# Changing a nanobody's interface with a Fis family regulator

The target was a Fis family transcriptional regulator from Psychrosphaera, or possibly one domain of it.

Target sequence: MRKTDKKIDNQIRQILTELCEDYFESVSGFKWLTHLVDYSNFPSSLKVICIFEQQSDIDQFLSFPTTANINQIQLLSVLNKKLTDVAIKIKKLDKLMQFDNEMSCLTEHNGNWANRLKTSY

Starting nanobody (VHH): QVQLQESGGGLVEAGGSLRLSCLGSGLDIELWNIGWFRQAPGKEREFVASIIVINSYTNYADSVKGRFTISRDNAKNTVYLQMSSLKPEDTAVYYCAGLSYLNTEVWGQGTQVTVSS

Predicted structure:
């Protein structure tokens, strides 16, 4: 990984840390998140993988938003703004975020996230 | 100006099919969460189906699962609700609603669906 790729990677890590602290702290069922990136195809390859406890937590989070429940809309807006502020411009916002869960990883990969992320993303 | 316009409503016999369309104007439908809602006289508006921006994830109300299918045609800037095996209980005004990832909300004016026994 080149020095410029490491600098960009550190910026993304800081953005995602802020996202966890400012946004996900109050999100039911959320556990952790990570990013995957191929720097030879940046920024198009950037994916943010959000991990919830179980699929039903994801289904609730991705339910149709109303004026009373706009969680995923706020998530995309906040993340896109933070990325844009450091000159990372995402063209396909619908593909930026991915969702997965601990129970599926346990059942399908014995809880091995390194293996699951490598084979599924 | 951002608008959603429903079409495809009408009178249909029980067991029949209809396809509702939600046409977007002044917006890129691919970047909008789109939901179908319905309201019968004297009842509260209820959720029917949705397709959201993130991964085109779809949701259905239990009362329509297996009978209704939501889909999106980005080239036509349109979301469809394919309704099959219609029942008199499906009689309602059907509304298309959109919410962008930038928190802009739009509702269509509704299209009447009437299912006769």
């Amino acid at each position: 990984m080149r020095k410029t790729d490491k600098k960009i990677d550190n910026q993304i890590r800081q953005i995602l840390t802020e996202l966890c602290e400012d946004y996900f702290e109050s999100v039911s069922g959320f556990k952790w998140l990570t990013h995957l990136v191929d720097y030879s195809n940046f920024p198009s390859s950037l994916k943010v993988i959000c991990i919830f406890e179980q699929q039903s937590d994801i289904d609730q989070f991705l339910s149709f938003p109303t004026t009373a429940n706009i969680n995923q809309i706020q998530l995309l807006s906040v993340l896109n703004k933070k990325l844009t502020d450091v000159a990372i411009k995402i063209k396909k916002l619908d593909k930026l975020m991915q969702f997965d869960n601990e129970m599926s990883c346990l059942t399908e990969h014995n809880g091995n996230w390194a293996n699951r992320l490598k084979t599924s993303y | 100006q951002v608008q959603l316009q429903e079409s495809g409503g009408g009178l249909v016999e029980a067991g029949g099919s209809l396809r509702l369309s939600c046409l977007g104007s002044g917006l890129d439908i691919e970047l909008w969460n789109i939901g179908w809602f319905r309201q019968a006289p004297g009842k509260e508006r209820e959720f029917v189906a949705s397709i959201i921006v993130i991964n085109s994830y779809t949701n259905y109300a239990d009362s329509v699962k297996g009978r209704f299918t939501i889909s999106r045609d980005n080239a036509k800037n349109t979301v469809y609700l394919q309704m099959s095996s219609l029942k008199p209980e499906d009689t309602a005004v059907y509304y298309c609603a959109g919410l962008s990832y930038l928190n802009t909300e739009v509702w269509g004016q509704g299209t009447q669906v009437t299912v006769s026994s």

The site spanned helices, loops and a strand, with the target's hydrophobic L62, F64, P65, I73, L76 and F99 among polar residues such as D59, Q72 and D94. Numbering is sequential along each chain, with no antibody scheme applied. All structures and binding effects here were computed, and none was tested experimentally.

## 1. N33D and S50L

With N33D in CDR1 and S50L in CDR2, this variant underperformed the starting design in silico. Both original residues had rested against target F64, and N33 also against P65. No reliable pose emerged, perhaps because of the added charge or bulk beside that nonpolar loop.

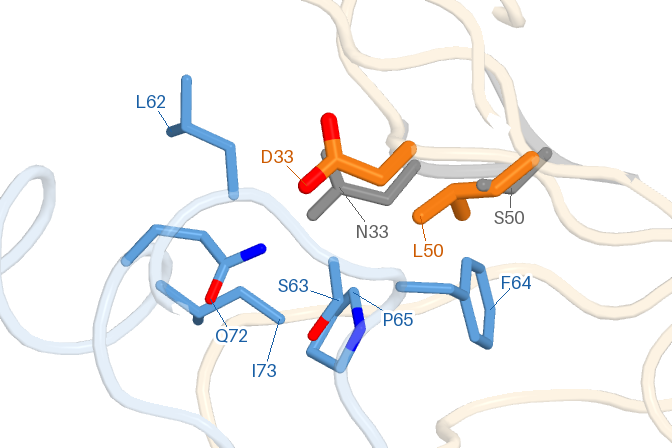
N33D and S50L overlaid on the earlier pose near target F64 and P65, with old side chains gray, new ones orange and target residues blue. Only one of the repeated predictions is pictured each time, with dashes for its possible hydrogen bonds; some don't hold up in repeat predictions, and the text doesn't count them.

## 2. Y57A

The predicted effect of Y57A in CDR2 was negative. The tyrosine had hydrogen-bonded to target D59 and lain against L62. Alanine lacks both hydroxyl and ring, which may explain why the nanobody could not be confidently placed.

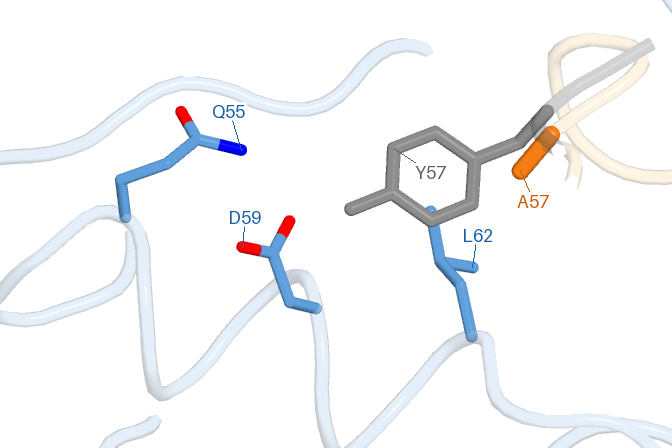
Y57A beside target Q55, D59 and L62.

## 3. N33V

N33V came out behind in the prediction. Valine might have seemed a good partner for asparagine's nonpolar neighbors, target F64 and P65, yet the binding mode became uncertain. The amide's shape or polarity possibly mattered.

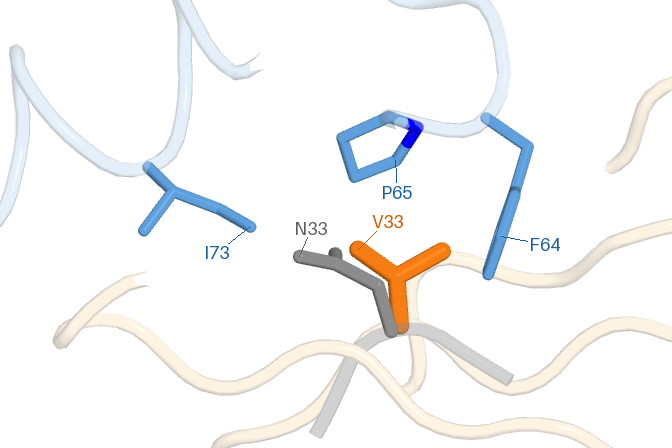
N33V overlaid on the earlier pose near target F64, P65 and I73.

## 4. N33Y

The N33Y variant was expected to be a weaker binder. It gave no dependable complex, so one can only infer that the space beside target F64 and P65 did not suit a large ring.

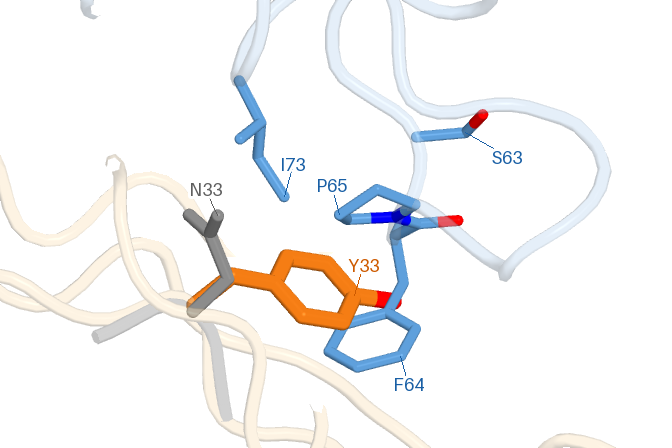
N33Y superimposed on the earlier pose beside target F64 and P65.

## 5. I52V, A97Y, L99V and N103D

Combining I52V in CDR2 with A97Y, L99V and N103D in CDR3 far outperformed the starting design in silico. I52 had contacted target L62, and L99 target P65 and I73. Both smaller valines now met target F64, as did Y97, where alanine had hardly reached. Position 103 stayed peripheral, while framework F37 moved from target F64 to P65.

A better hydrophobic fit around that loop was plausible, though no change was isolated. All four entered the working design.

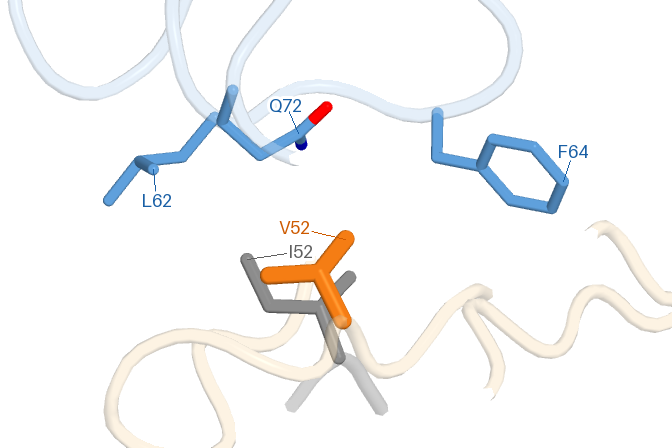
I52V with target L62, F64 and Q72.

## 6. L31Y, N33D, V52P and Y57F

L31Y and N33D in CDR1, with V52P and Y57F in CDR2, had a strongly negative predicted effect. L31 had only grazed the target, but N33 and V52 had contacted its F64, and Y57 its I58 and L62. The pose was unresolved; the new charge, proline's backbone constraint or the missing hydroxyl could each have contributed.

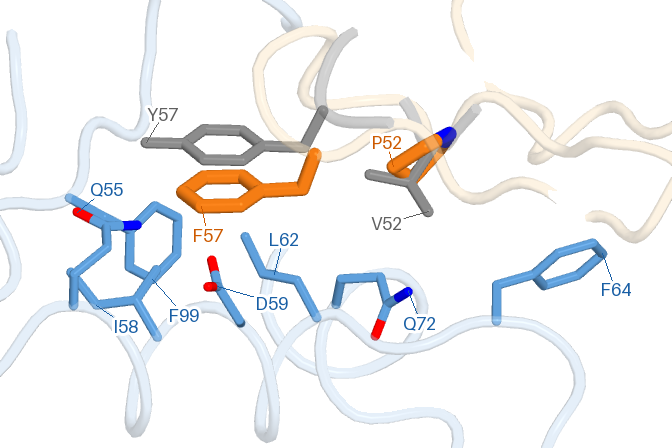
Y57F and V52P near target D59, L62 and F64.

## 7. Y57M

Y57M fell far behind the working design in the prediction. The ring had covered target I58 and L62, and no convincing pose remained without it. A flexible hydrophobic chain apparently could not stand in for tyrosine.

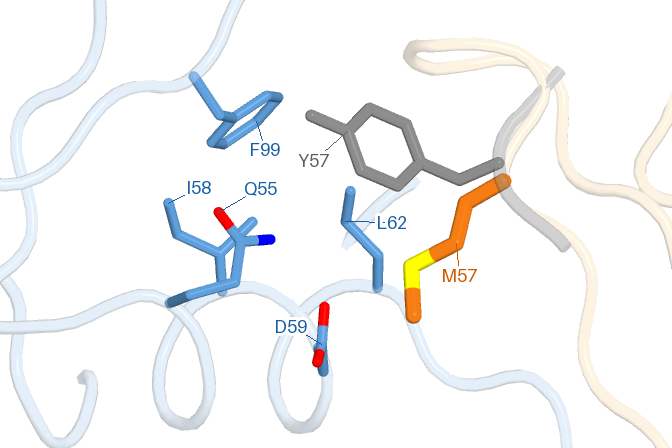
Y57M beside target I58, D59 and L62.

## 8. N55W

With N55W in CDR2, the nanobody was expected to be a stronger binder. Asparagine had hydrogen-bonded to the backbone of target D94 and M97. Tryptophan kept a bond only to M97, and the binder's I54 lost contact with that residue, so the contacts did not explain the gain. W55 was carried forward.

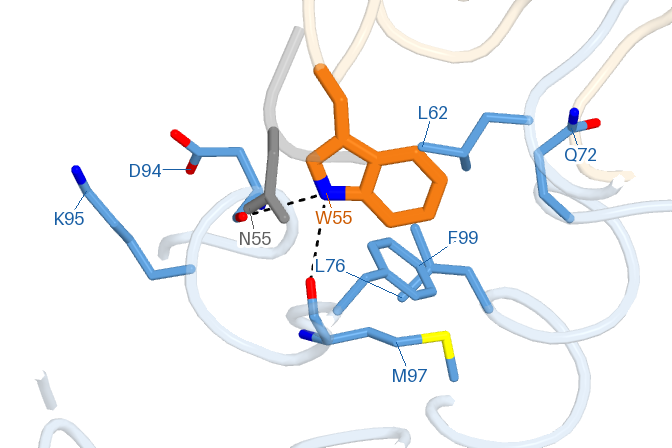
N55W near target D94, K95 and M97.

## 9. L31P and Y57W

Pairing L31P with Y57W underperformed heavily in silico. L31 had been marginal, whereas Y57 had bonded to target D59 and leaned on L62. No trustworthy pose resulted. Proline may have distorted CDR1, or the larger indole may have fitted poorly.

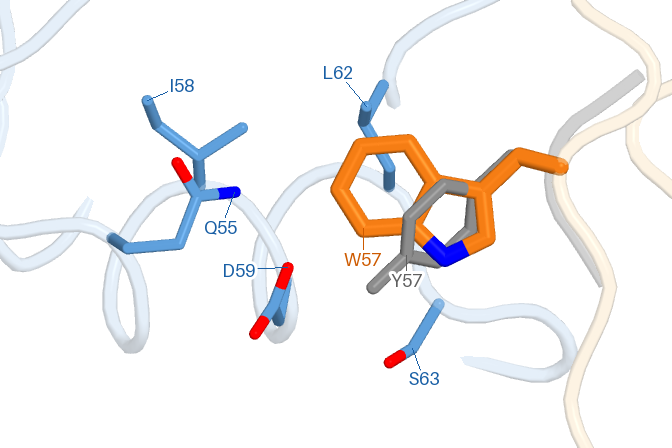
Y57W overlaid on the earlier pose near target D59 and L62.

## 10. W32Y

For W32Y in CDR1, the predicted effect was negative. Neither ring touched the target steadily, suggesting an indirect effect through loop shape. The binder gained contacts, including a hydrogen bond from S56 to target D94, but W55 lost its bond to target M97, and Y101 its bond to target S77 and contact with I73.

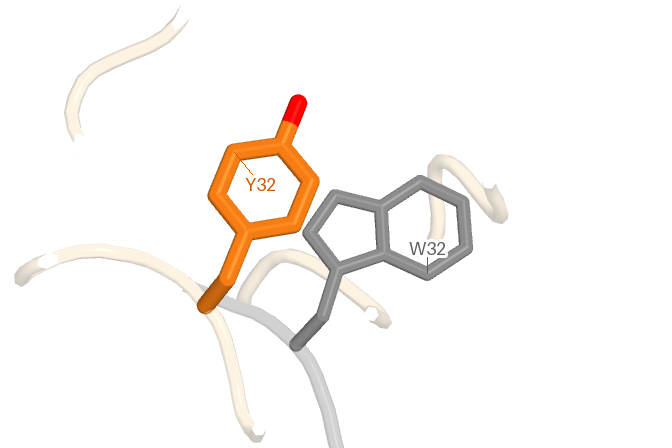
W32Y, with no target residue close enough to draw.

## 11. Y57W, V99R, Y101K and D103N

The prediction put Y57W plus the CDR3 changes V99R, Y101K and D103N far behind. V99 had touched target F64, and Y101 target I73 and S77. Positive charges probably suited these largely nonpolar partners poorly, but with Y57 also replaced and no reliable pose, the cause stayed open.

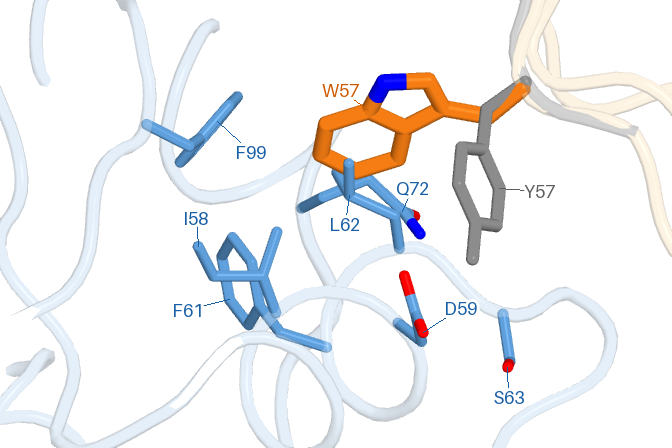
Y57W superimposed on the earlier pose beside target I58, D59 and L62.

## 12. Y57G and Y97N

Y57G with Y97N was expected to make a much weaker binder. One lost ring had lain against target D59 and L62, the other against F64. Removing that much packing surface could explain why the complex was poorly defined.

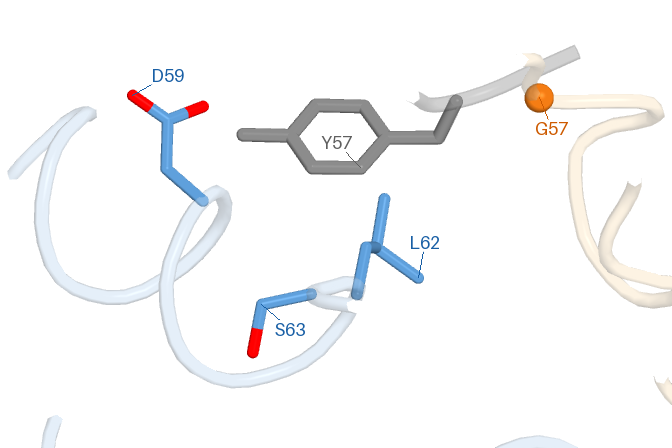
Y57G near target D59, L62 and S63.

## 13. N33L and S100D

The variant carrying N33L and the CDR3 change S100D greatly underperformed in silico. Leucine kept asparagine's contact with target F64 but not I73, and position 100 remained marginal. The pose shifted: framework F37 and F47 moved from target P65 to F64, and the binder's S50 lost its hydrogen bond to the target backbone.

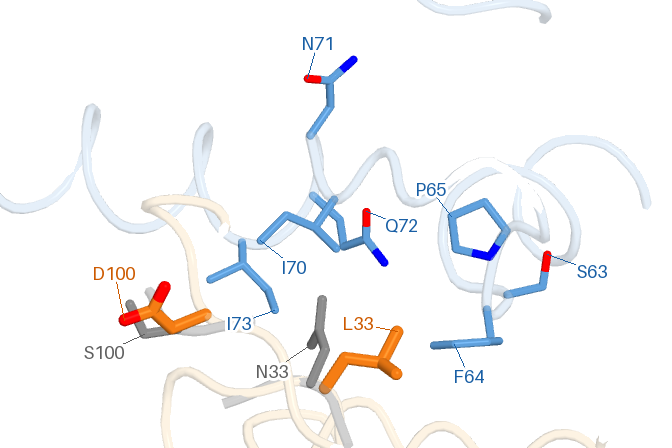
N33L and S100D with target F64, I70, N71 and I73.

## 14. Y97A and S100D

Together, Y97A and S100D had a positive predicted effect. Where serine had only brushed target I73, D100 made a backbone hydrogen bond to target N71. The restored A97 hardly reached target F64, but framework F37 now met that ring. V52 gained target L62 and S63, while Y101 lost its bond to target S77.

Both changes joined the working design, with credit unresolved. The result cast suspicion on N33L in the previous variant.

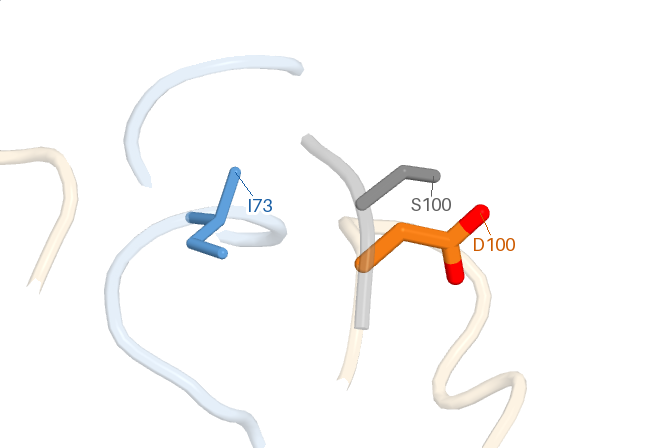
S100D beside target I73.

## 15. W55G

W55G came out far behind in the prediction. Tryptophan had by now settled against target K95 and Q98 while bonding to the M97 backbone. Glycine retained only the main-chain bond to target D94, suggesting that the side chain mattered, though added loop flexibility may also have hurt.

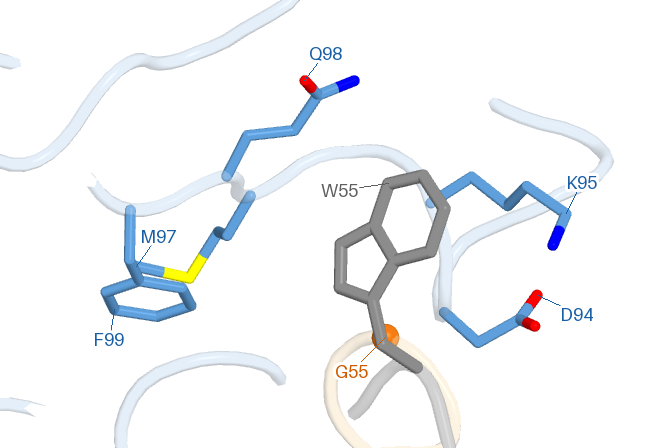
W55G with target D94, K95, M97 and Q98.

## 16. G35V and G98D

The predicted effect of G35V in CDR1 with G98D in CDR3 was sharply negative. Both glycines had sat just within reach of target F64. With no credible pose to inspect, crowding or a buried charge beside that ring remained guesses.

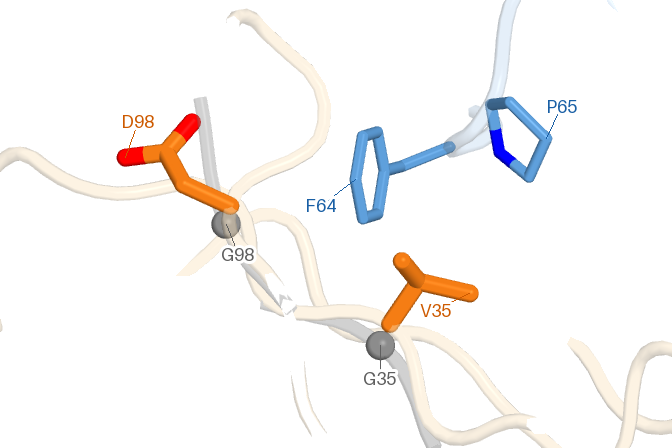
G35V and G98D overlaid on the earlier pose near target F64 and P65.

## 17. I54L

I54L in CDR2 was expected to give a far weaker binder. Isoleucine had nestled among target L62, Q72, L76 and F99. Leucine instead met target L93 and D94, while the binder's W55 took up target Q72 and L76. These isomers differ only in branching, so the pocket seemed sensitive to shape.

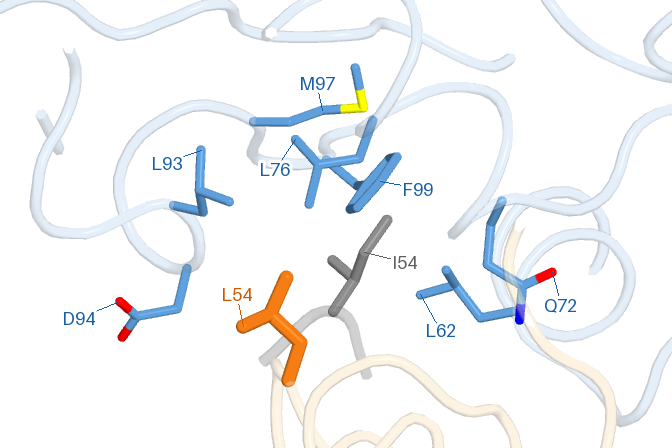
I54L among target L62, L76, L93, D94 and F99.

## 18. I34L, G35H, A97G and G98L

I34L and G35H in CDR1, with A97G and G98L in CDR3, underperformed by a wide margin in silico. All four positions had lightly touched target F64, and the variant could not be reliably positioned. Replacing both glycines may again have filled space that the ring needed.

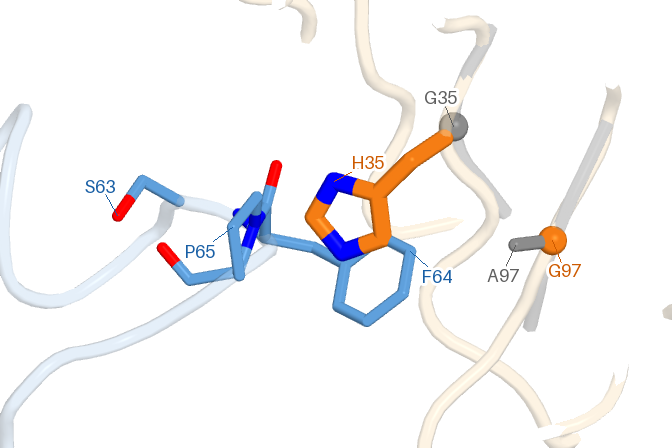
G35H and A97G superimposed on the earlier pose near target S63, F64 and P65.

## 19. A97K

A97K landed far behind in the prediction. Like alanine, lysine scarcely touched target F64, but framework F37 lost that ring, and N33 lost its hydrogen bond to target Q72 and contact with I73. Since tyrosine had been accommodated here, charge seemed a likelier cause than size alone.

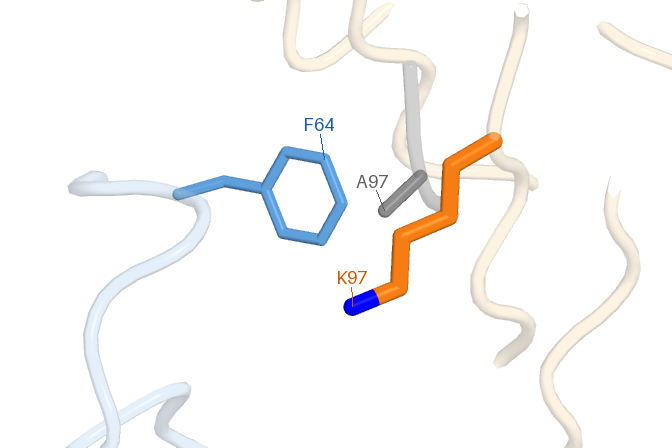
A97K beside target F64.

## What this target wants from a binder

Variant 14 was the best design and came out far ahead of the start in the prediction, with a confidently modeled interface. It carried I52V, N55W, L99V, S100D and N103D.

Final sequence: QVQLQESGGGLVEAGGSLRLSCLGSGLDIELWNIGWFRQAPGKEREFVASIVVIWSYTNYADSVKGRFTISRDNAKNTVYLQMSSLKPEDTAVYYCAGVDYLDTEVWGQGTQVTVSS

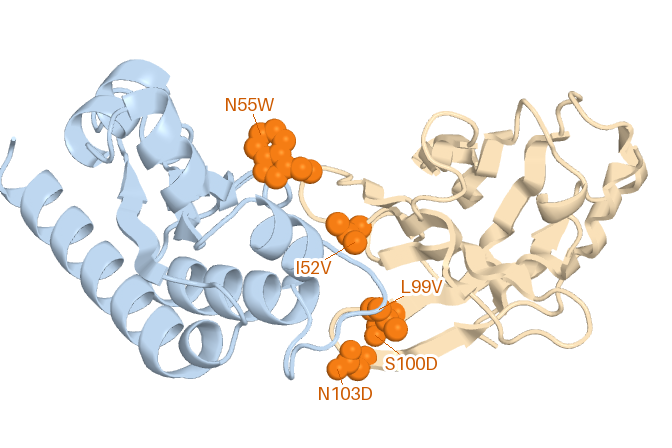
The final complex, with the target pale blue, the binder pale orange and side chains that differ from the start as orange spheres.

The predictions favored an interface built largely on CDR2: isoleucine at 54 among target L62, L76 and F99, tryptophan at 55 against target K95 and Q98, and tyrosine at 57, covering target L62 while hydrogen-bonding to Q55 and D59.

Around target F64 and P65, they favored uncharged binder residues: aromatic F37 and F47, compact S50 and V99, and N33, which also hydrogen-bonded to target Q72. V52 rested on target L62 and S63, Y101 on target I73 and S77, and D100 and D103 bonded to target N71. The changes at 52, 99, 100 and 103 were supported only in combination.

The predictions argued against replacing the binder's W32, N33, I54 or Y57, or stripping the side chain from W55. They also disfavored lysine at 97 and, on evidence from combined changes, other charges near target F64 or larger residues at the binder's G35 and G98.